# Designing a minibinder for a Phormidesmis lipoprotein site

A tryptophan, the bulkiest of side chains, sits on a strand of our target, a Phormidesmis protein annotated as a prokaryotic membrane lipoprotein lipid attachment site. Every structure and outcome here is a computed prediction, with no experiment behind it.

Target sequence: MSNSPRQMLLPLLIAITLAGCAGHPPEPPSVTETSAARADLADRVQFIENYVTFRRKYVKLDYDVMYQNNGGGLIPAPSDWDIRLIAEVPPAEIDDWVPVGADKIAVSQPEWLRELPGSIERNGITEWYRKSGTVVAIDRTRSIVAYWNTTMPE

Starting minibinder, 85 residues: MKKRIAIVIGYYPGAEDPYAKVYELNEEEGKWELVFAIEVKSKEELLEKLRERYEIVDEEELDKIDEEEIKESKNGNGVYIVEVE

Computed backbone of the complex, before any changes:
Amino acid sequence: MSNSPRQMLLPLLIAITLAGCAGHPPEPPSVTETSAARADLADRVQFIENYVTFRRKYVKLDYDVMYQNNGGGLIPAPSDWDIRLIAEVPPAEIDDWVPVGADKIAVSQPEWLRELPGSIERNGITEWYRKSGTVVAIDRTRSIVAYWNTTMPE
Amino acid sequence: MKKRIAIVIGYYPGAEDPYAKVYELNEEEGKWELVFAIEVKSKEELLEKLRERYEIVDEEELDKIDEEEIKESKNGNGVYIVEVE
């Protein structure tokens, strides 16, 4: 396994931009958008990458993103979000989606997963994990990941 | 001259560590403007960065920042308004 110079440069460039911009790192704008607004996978990936710090490979991607930028108003506050996605991913990368130290949990047919747009099959997913505000479900047979990251209390 | 800063502690989506965003109040516009952000690995590091830019007048407000609560609680993100010079 080797890191290509192009791969190392991309993550390094992002980290340098965020860490090296001591004054004004850009924060993404407030948005409420689902993947129905973008037909092309590349556009969907570019969109989601504005709102999450991780960078993954996707074969298919559907999402429902709510992000509220709470900076710059009368009183700044921590931003809020509810980021939900379902994706088909390369089988070799599926374990990368499970947060380190996550707890296995039991979940049955949650409404948030059913409500995600698109046709990616999501019934019968049995392997679920939670760490803090993040819930991840994986289906190794179909190579499907469902991901939910929210600032809202349960 | 005295001014107010807002220290906003929160997370970027998918991040393992929280961030602190520091805003200064633009008195003319009545708006808070982001000045810098850092990853909060410890309260000591945050205070070092603050003292590099500001002379802290309101030390009592800074004492309210609780490193353990920030790391343990999804609802522990908060806003701290601090007077500086």

That tryptophan is target W81. Nearby lie target Y51, V52, T53, Y67 and I83, and the site also takes in a glycine-rich loop leading to P76 and a stretch containing H24. Substitutions are always in the binder. Each mutant is made from the current lead, the best design so far, and compared with it.

## G78→W and V79→L

Problem: Is the G78→W, V79→L mutant predicted to lose affinity?

Solution: Yes, affinity is lost, and no reliable pose emerges. Binder G78, in a loop, only grazes target P78, while V79 on strand 4 rests against target A77. Both replacements are larger, so crowding is a plausible cause. The starting design remains the lead.

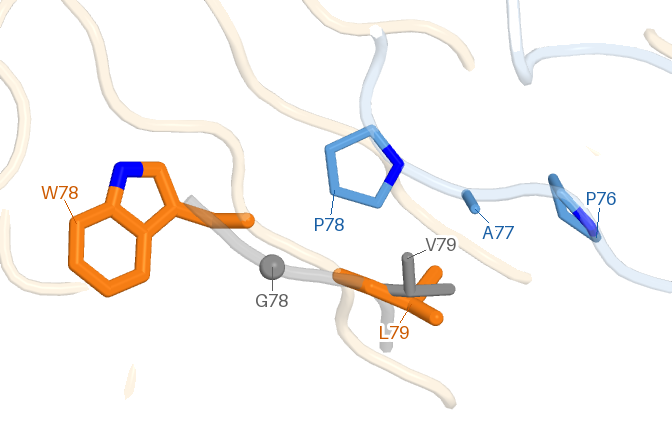
G78→W and V79→L beside target P76, A77 and P78, with old side chains gray, new ones orange and target residues blue. In every panel, a dashed line is a polar contact in that particular model; the text counts only contacts that most of the models share.

## G14→Q and L34→Q

Problem: True or false: G14→Q with L34→Q is expected to cost some binding.

Solution: True, and the mutant's placement is uncertain. In the lead, loop residue G14 hydrogen-bonds through its backbone to target T53, as L34 on strand 3 does to target H24. Glutamine could keep such bonds in principle, but it may distort the glycine loop or pack less well than leucine.

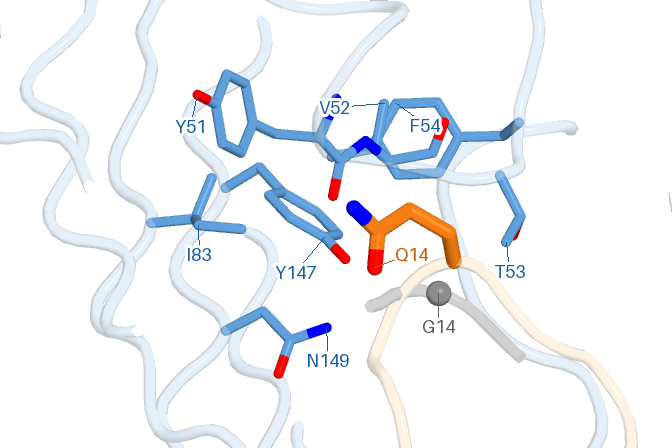
G14→Q, overlaid on the earlier pose, near target V52, T53 and F54.

## G30→S and K31→H

Problem: Suppose strand 3 carries G30→S and K31→H. Is a poorer binder predicted?

Solution: Yes, a poorer one, with no dependable pose. Binder G30 has no lasting target contact and K31 merely brushes target G72, so the contacts do not explain the loss.

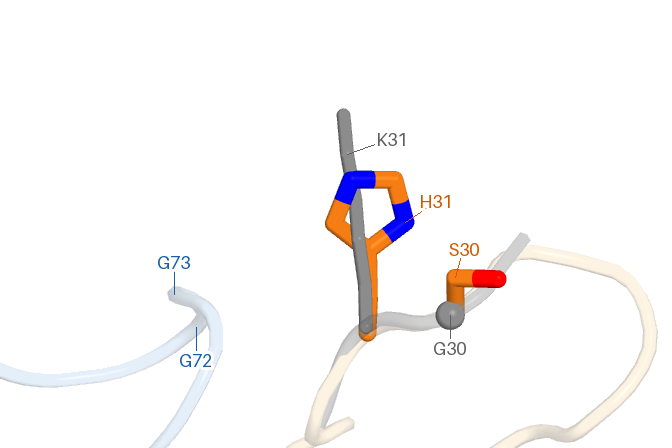
G30→S and K31→H, overlaid on the earlier pose, near target G72 and G73.

## A6→R and Y12→R

Problem: A6→R with Y12→R: good idea or bad idea for predicted binding?

Solution: Bad idea; binding drops and the pose is unresolved. A6 on the binder's first strand lies against target P76, and loop residue Y12 against target T53. A long, charged arginine may be a poor stand-in for either the small methyl or the flat ring.

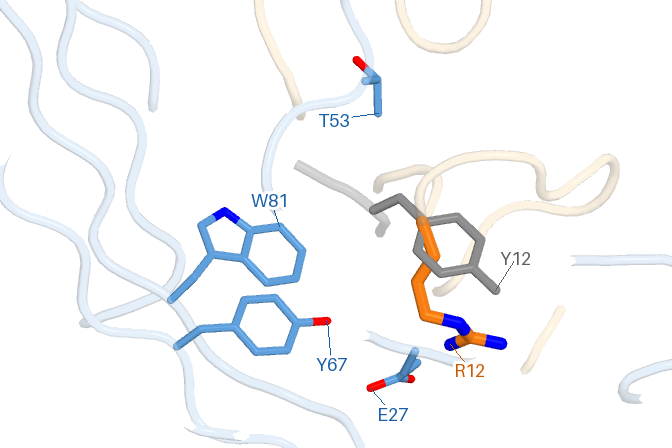
Y12→R near target E27, T53, Y67 and W81.

## A6→Q and P13→R

Problem: Does the A6→Q, P13→R mutant lose affinity in the model?

Solution: Yes, it does, and it cannot be placed reliably. Binder P13 normally nestles among target Y51, V52, Y67, W81 and I83, with its backbone hydrogen-bonded to T53. Arginine probably suits that largely hydrophobic pocket badly, though glutamine could also crowd target P76.

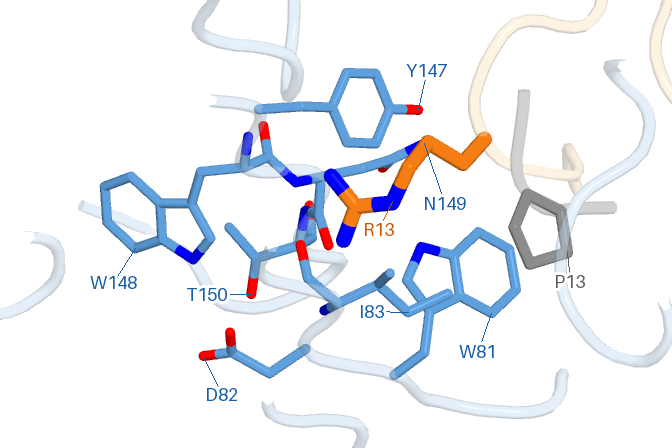
P13→R, overlaid on the earlier pose, near target W81, I83, Y147 and N149.

## K31→E and E39→D

Problem: True or false: K31→E with E39→D costs predicted binding.

Solution: False; it gains binding and becomes the current lead. On strand 3, binder E39 has no stable contact, whereas D39 hydrogen-bonds to target H24 through both side chain and backbone. Binder A37 now meets H24 too, while E31 gives up lysine's faint touch on target G72. The shorter acid may be better placed for the histidine, but the charge reversal could also contribute.

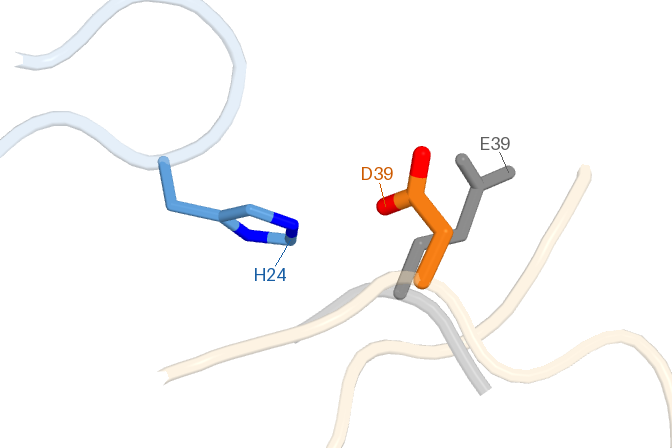
E39→D beside target H24.

## E28→K and W32→N

Problem: Suppose E28→K and W32→N are present. Does the model expect a poorer binder?

Solution: No, a far better one, which takes over as lead. W32 on strand 3 lies against target P76 and hydrogen-bonds to the L74 backbone. N32 instead bonds to the backbones of both G73 and L74, and a small amide plausibly suits a loop with so much exposed backbone.

Binder A6 and L25 pick up packing on target P76, while Y12 loses packing on target H24. Loop position 28 makes no lasting contact with either side chain, yet an indirect contribution remains possible.

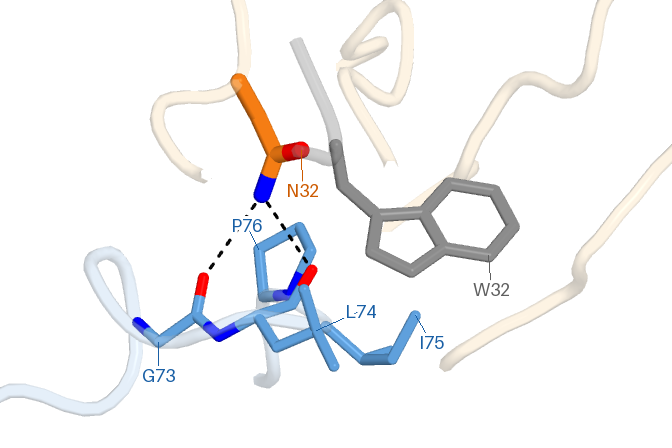
W32→N beside target G73, L74, I75 and P76.

## K28→E and D39→E

Problem: K28→E with D39→E: good or bad for modelled binding?

Solution: Bad; binding drops sharply. Binder E39 loses aspartate's hydrogen bond to target H24, and position 28 still has no steady partner. Other hydrogen bonds go too: binder Y12 to target H24, Y19 to target E27, and N32 to the target L74 backbone. These two reversions alone cannot tell us which matters more.

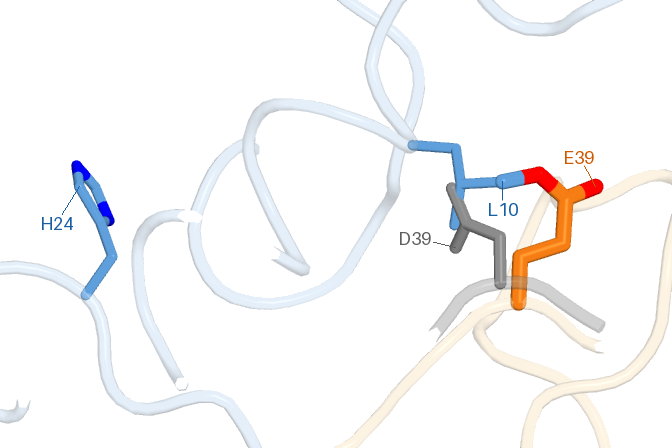
D39→E with target L10 and H24.

## A37→E and D39→E

Problem: Is the A37→E, D39→E mutant predicted to lose affinity?

Solution: No, affinity is about preserved, and the lead stays. On strand 3, A37's packing on target C21 and H24 dwindles to a light touch on H24 with glutamate. The hydrogen bonds from binder positions 12, 19 and 39 vanish again.

D39 is therefore dispensable in this setting. That casts suspicion on K28→E in the previous mutant, unless E37 is compensating here.

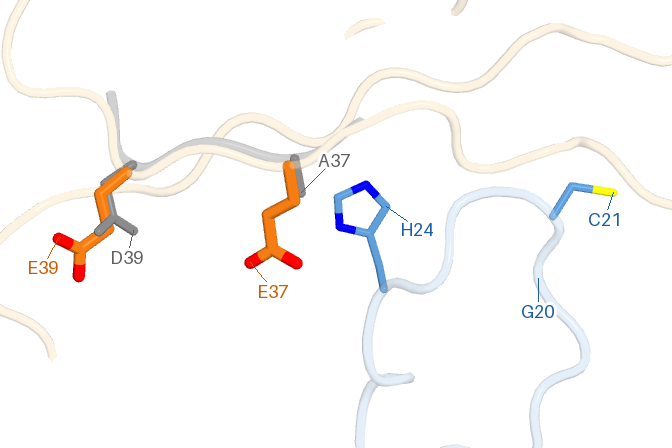
A37→E and D39→E near target G20, C21 and H24.

## Y19→F and K74→F

Problem: True or false: Y19→F with K74→F is expected to weaken binding.

Solution: True, and greatly. Y19 on strand 2 hydrogen-bonds to target E27, and loop residue K74 to target T134 and N149. Phenylalanine can make neither side-chain bond. F19 settles against target H24 and F74 against target S132, G133 and T151, while binder Y12 loses its bond to H24. The new packing apparently fails to repay the polar contacts given up.

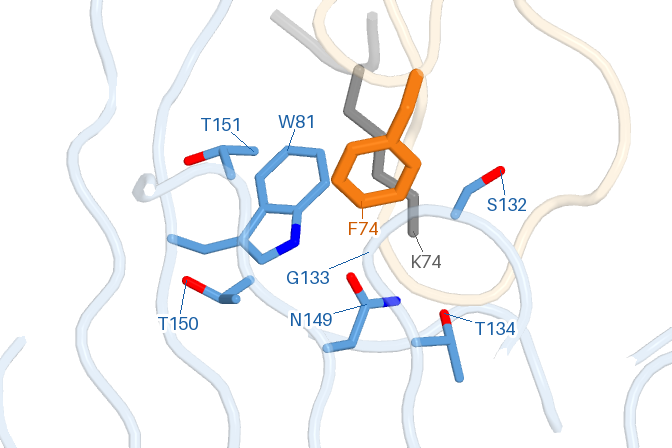
K74→F near target S132, G133, T134, N149 and T151.

## Y12→N

Problem: Suppose the binder carries only Y12→N. Is it predicted to bind more poorly?

Solution: Yes, more poorly. The tyrosine leans on target T53 and hydrogen-bonds to H24, whereas asparagine just skims T53 and W81. Binder Y19 also loses its bond to target E27, and L34 its packing on target C21. This single substitution suggests that the position benefits from tyrosine's reach and flat surface together.

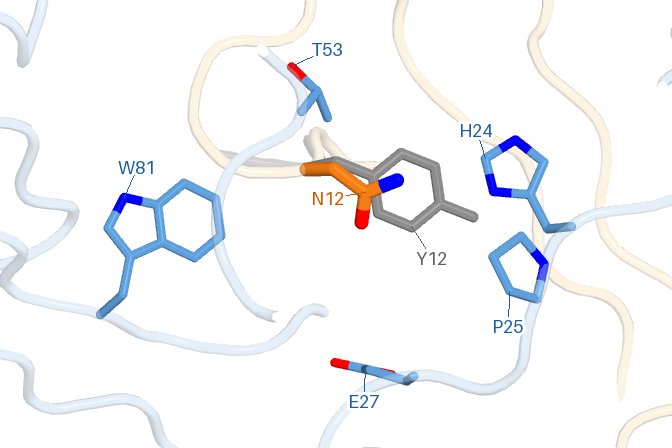
Y12→N near target H24, T53 and W81.

## G30→E

Problem: G30→E: good idea or bad idea for computed affinity?

Solution: Good idea; affinity rises, and this mutant becomes the lead. Glutamate only brushes target G73 and L74, where glycine has no stable contact, but its neighbours shift. Binder L25 moves from target P76 to L74. N32 trades its bond to the target L74 backbone for one to G71 and adds a backbone-to-backbone bond with G73.

The benefit thus seems indirect, perhaps a better seating of strand 3, and comes despite losing the bond from binder Y19 to target E27.

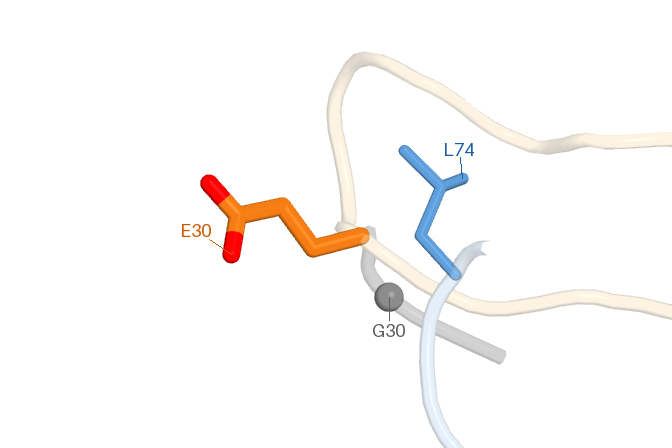
G30→E beside target L74.

## Y23→R and L25→A

Problem: Does the Y23→R, L25→A mutant lose predicted affinity?

Solution: Yes, a great deal, and no trustworthy pose remains. On strand 2, Y23 covers target P76 and L25 meets target L74. Making one charged and shortening the other probably strips away the nonpolar surface that these target residues rest on.

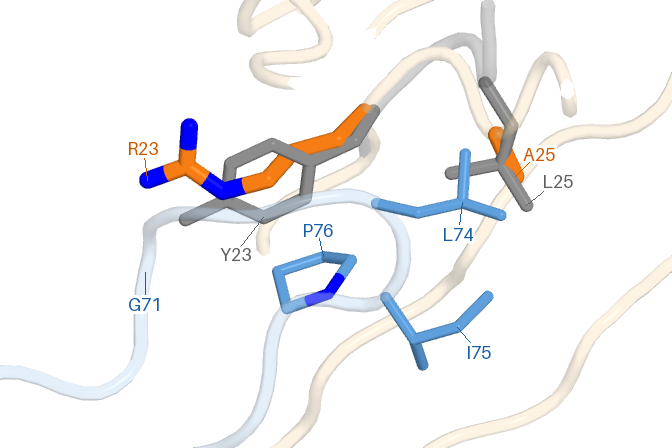
Y23→R and L25→A, overlaid on the earlier pose, near target G71, L74, I75 and P76.

## N26→F and F36→E

Problem: True or false: N26→F with F36→E costs binding in the model.

Solution: True; the loss is large. F36 on strand 3 lies against target G20, a contact glutamate does not keep. On strand 2, F26 loses even asparagine's slight touch on target L74. Contacts along the target's glycine-rich loop reshuffle, and binder N32 loses its bond to G71. Removing a ring that can lie flat on glycine may hurt, but either substitution could be responsible.

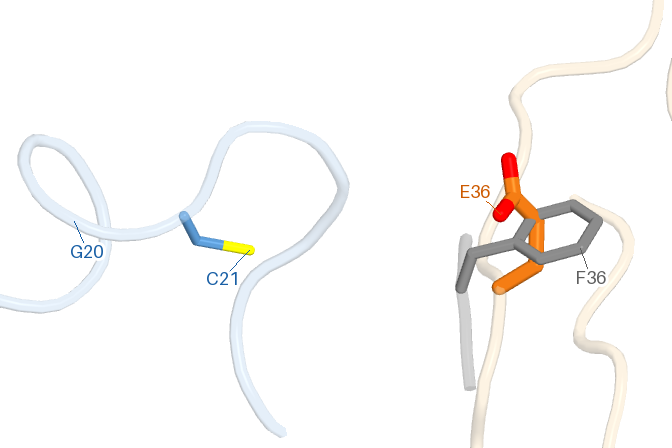
F36→E near target G20 and C21.

## P13→R and A15→S

Problem: Suppose P13→R comes with A15→S. Is a poorer binder expected?

Solution: Yes, a much poorer one, with an uncertain pose. In the lead, binder P13 fills the pocket beside target W81, and both it and A15 hydrogen-bond through their backbones to target T53. Arginine at 13 now fares badly with two different partners, making it the likelier culprit.

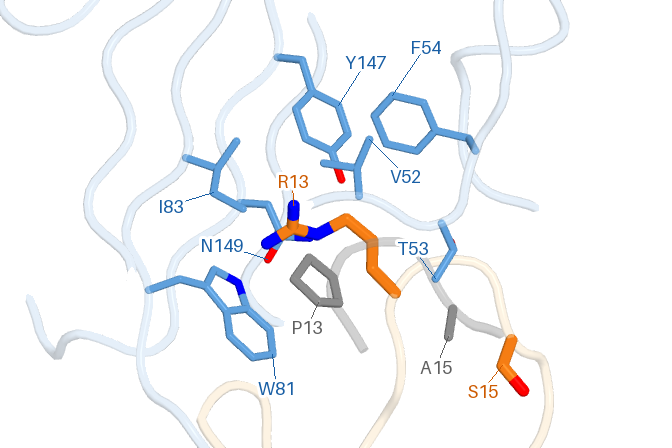
P13→R and A15→S, overlaid on the earlier pose, near target T53, W81 and I83.

## E16→M and N32→A

Problem: E16→M with N32→A: good or bad for predicted binding?

Solution: Bad; binding falls steeply. Binder A32 still touches target P76 but loses asparagine's hydrogen bonds to G71 and G73, and L25 leaves target L74. In the loop, M16 gives up only a glancing contact with target V100. The missing amide is the more natural explanation, though it is not tested alone.

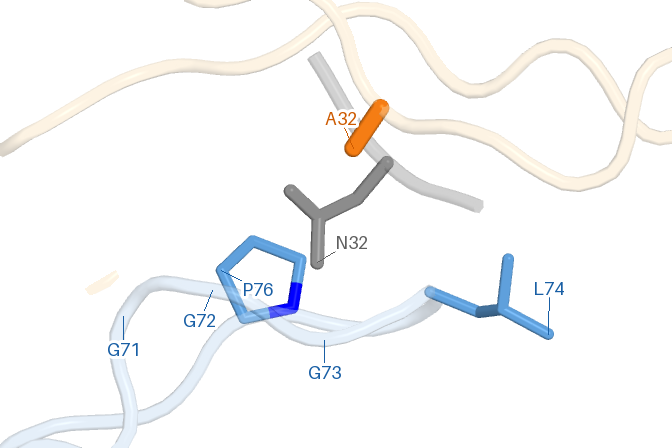
N32→A beside target G71, G73, L74 and P76.

## P13→H and I38→Y

Problem: Is the P13→H, I38→Y mutant expected to lose affinity?

Solution: Yes, by a wide margin. Binder H13 keeps target V52 and W81, reaches F54 and N149, and hydrogen-bonds to T53 and Y147. However, it abandons Y51, Y67 and I83, and binder Y12 and G14 lose their contacts with T53. Position 38 on strand 3 hardly meets target H24 either way. Proline's compact, rigid ring seems to offer a fit that new hydrogen bonds cannot replace.

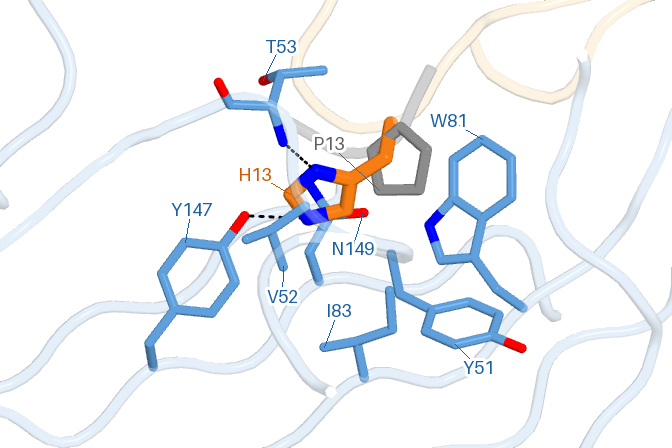
P13→H among target Y51, V52, T53, W81, I83 and Y147.

## E31→K and L34→A

Problem: True or false: E31→K with L34→A lowers predicted binding.

Solution: True, binding is lost. Binder A34 scarcely reaches target C21, which leucine packs against, and K31 remains marginal beside target G73. Binder N32 loses its backbone-to-backbone bond with G73, although Y19 regains target E27. Reduced hydrophobic contact, the charge reversal or both could account for the decline.

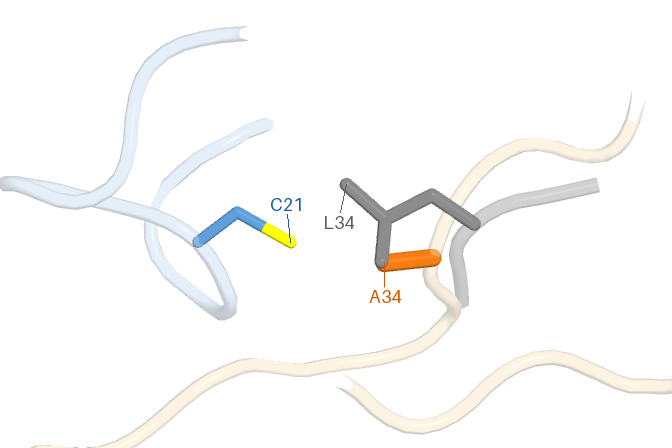
L34→A beside target C21.

## E16→K and L34→N

Problem: Suppose E16→K and L34→N are present. Does the model predict a poorer binder?

Solution: Yes, a far poorer one, which it cannot place with confidence. Binder E16 is only at the fringe of target V100, while L34 packs on target C21. A short, polar asparagine probably replaces leucine badly, but the reversed charge at 16 may also matter.

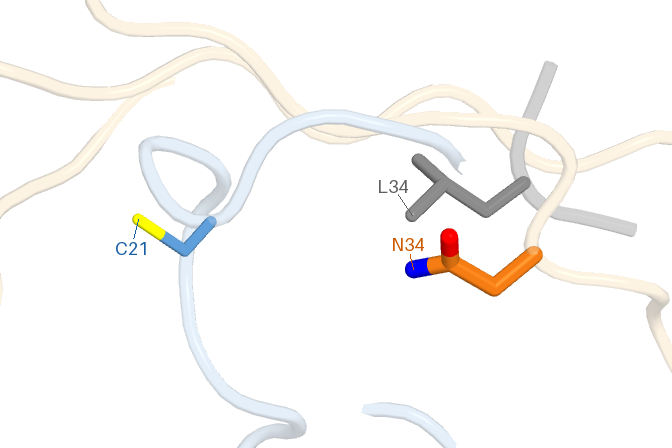
L34→N beside target C21.

## The final design

The best design overall is the lead established by G30→E. It carries E28→K, G30→E, K31→E, W32→N and E39→D, and has a confidently modelled interface, with far better predicted binding than the start.

Final sequence: MKKRIAIVIGYYPGAEDPYAKVYELNEKEEENELVFAIDVKSKEELLEKLRERYEIVDEEELDKIDEEEIKESKNGNGVYIVEVE

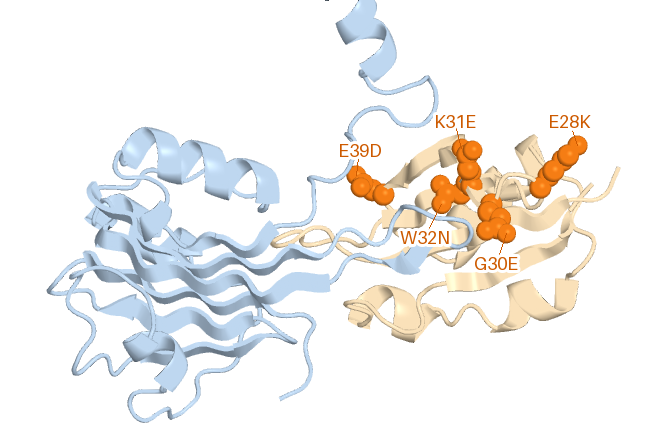
The final complex, with the target pale blue, the binder pale orange and side chains that differ from the start as orange spheres.

## What this target wants

The predictions favor a compact proline at binder position 13, seated among target Y51, V52, Y67, W81 and I83, with the backbone of positions 13 to 15 bonded to target T53. Beside it, they favor tyrosine at 12, spanning target T53 and H24.

Along the target's glycine-rich loop, they favor a small hydrogen-bonding side chain at binder position 32, with glutamate nearby at 30. Binder A6, V8, Y23, L25, V79 and I81 supply nonpolar surface to target residues L74 through P78, and L34, F36 and A37 cover target G20 and C21. Binder K21 pairs with target E27 and D39 with H24, though the latter bond can be spared. K28 may be worth keeping despite its lack of contacts.

The predictions argue against arginine or histidine at 13, shortening Y12, removing the amide at 32, putting phenylalanine at both 19 and 74, and making the main packing residues charged or polar. Only Y12→N and G30→E are tested alone, so the other preferences are inferences from paired substitutions and modelled contacts.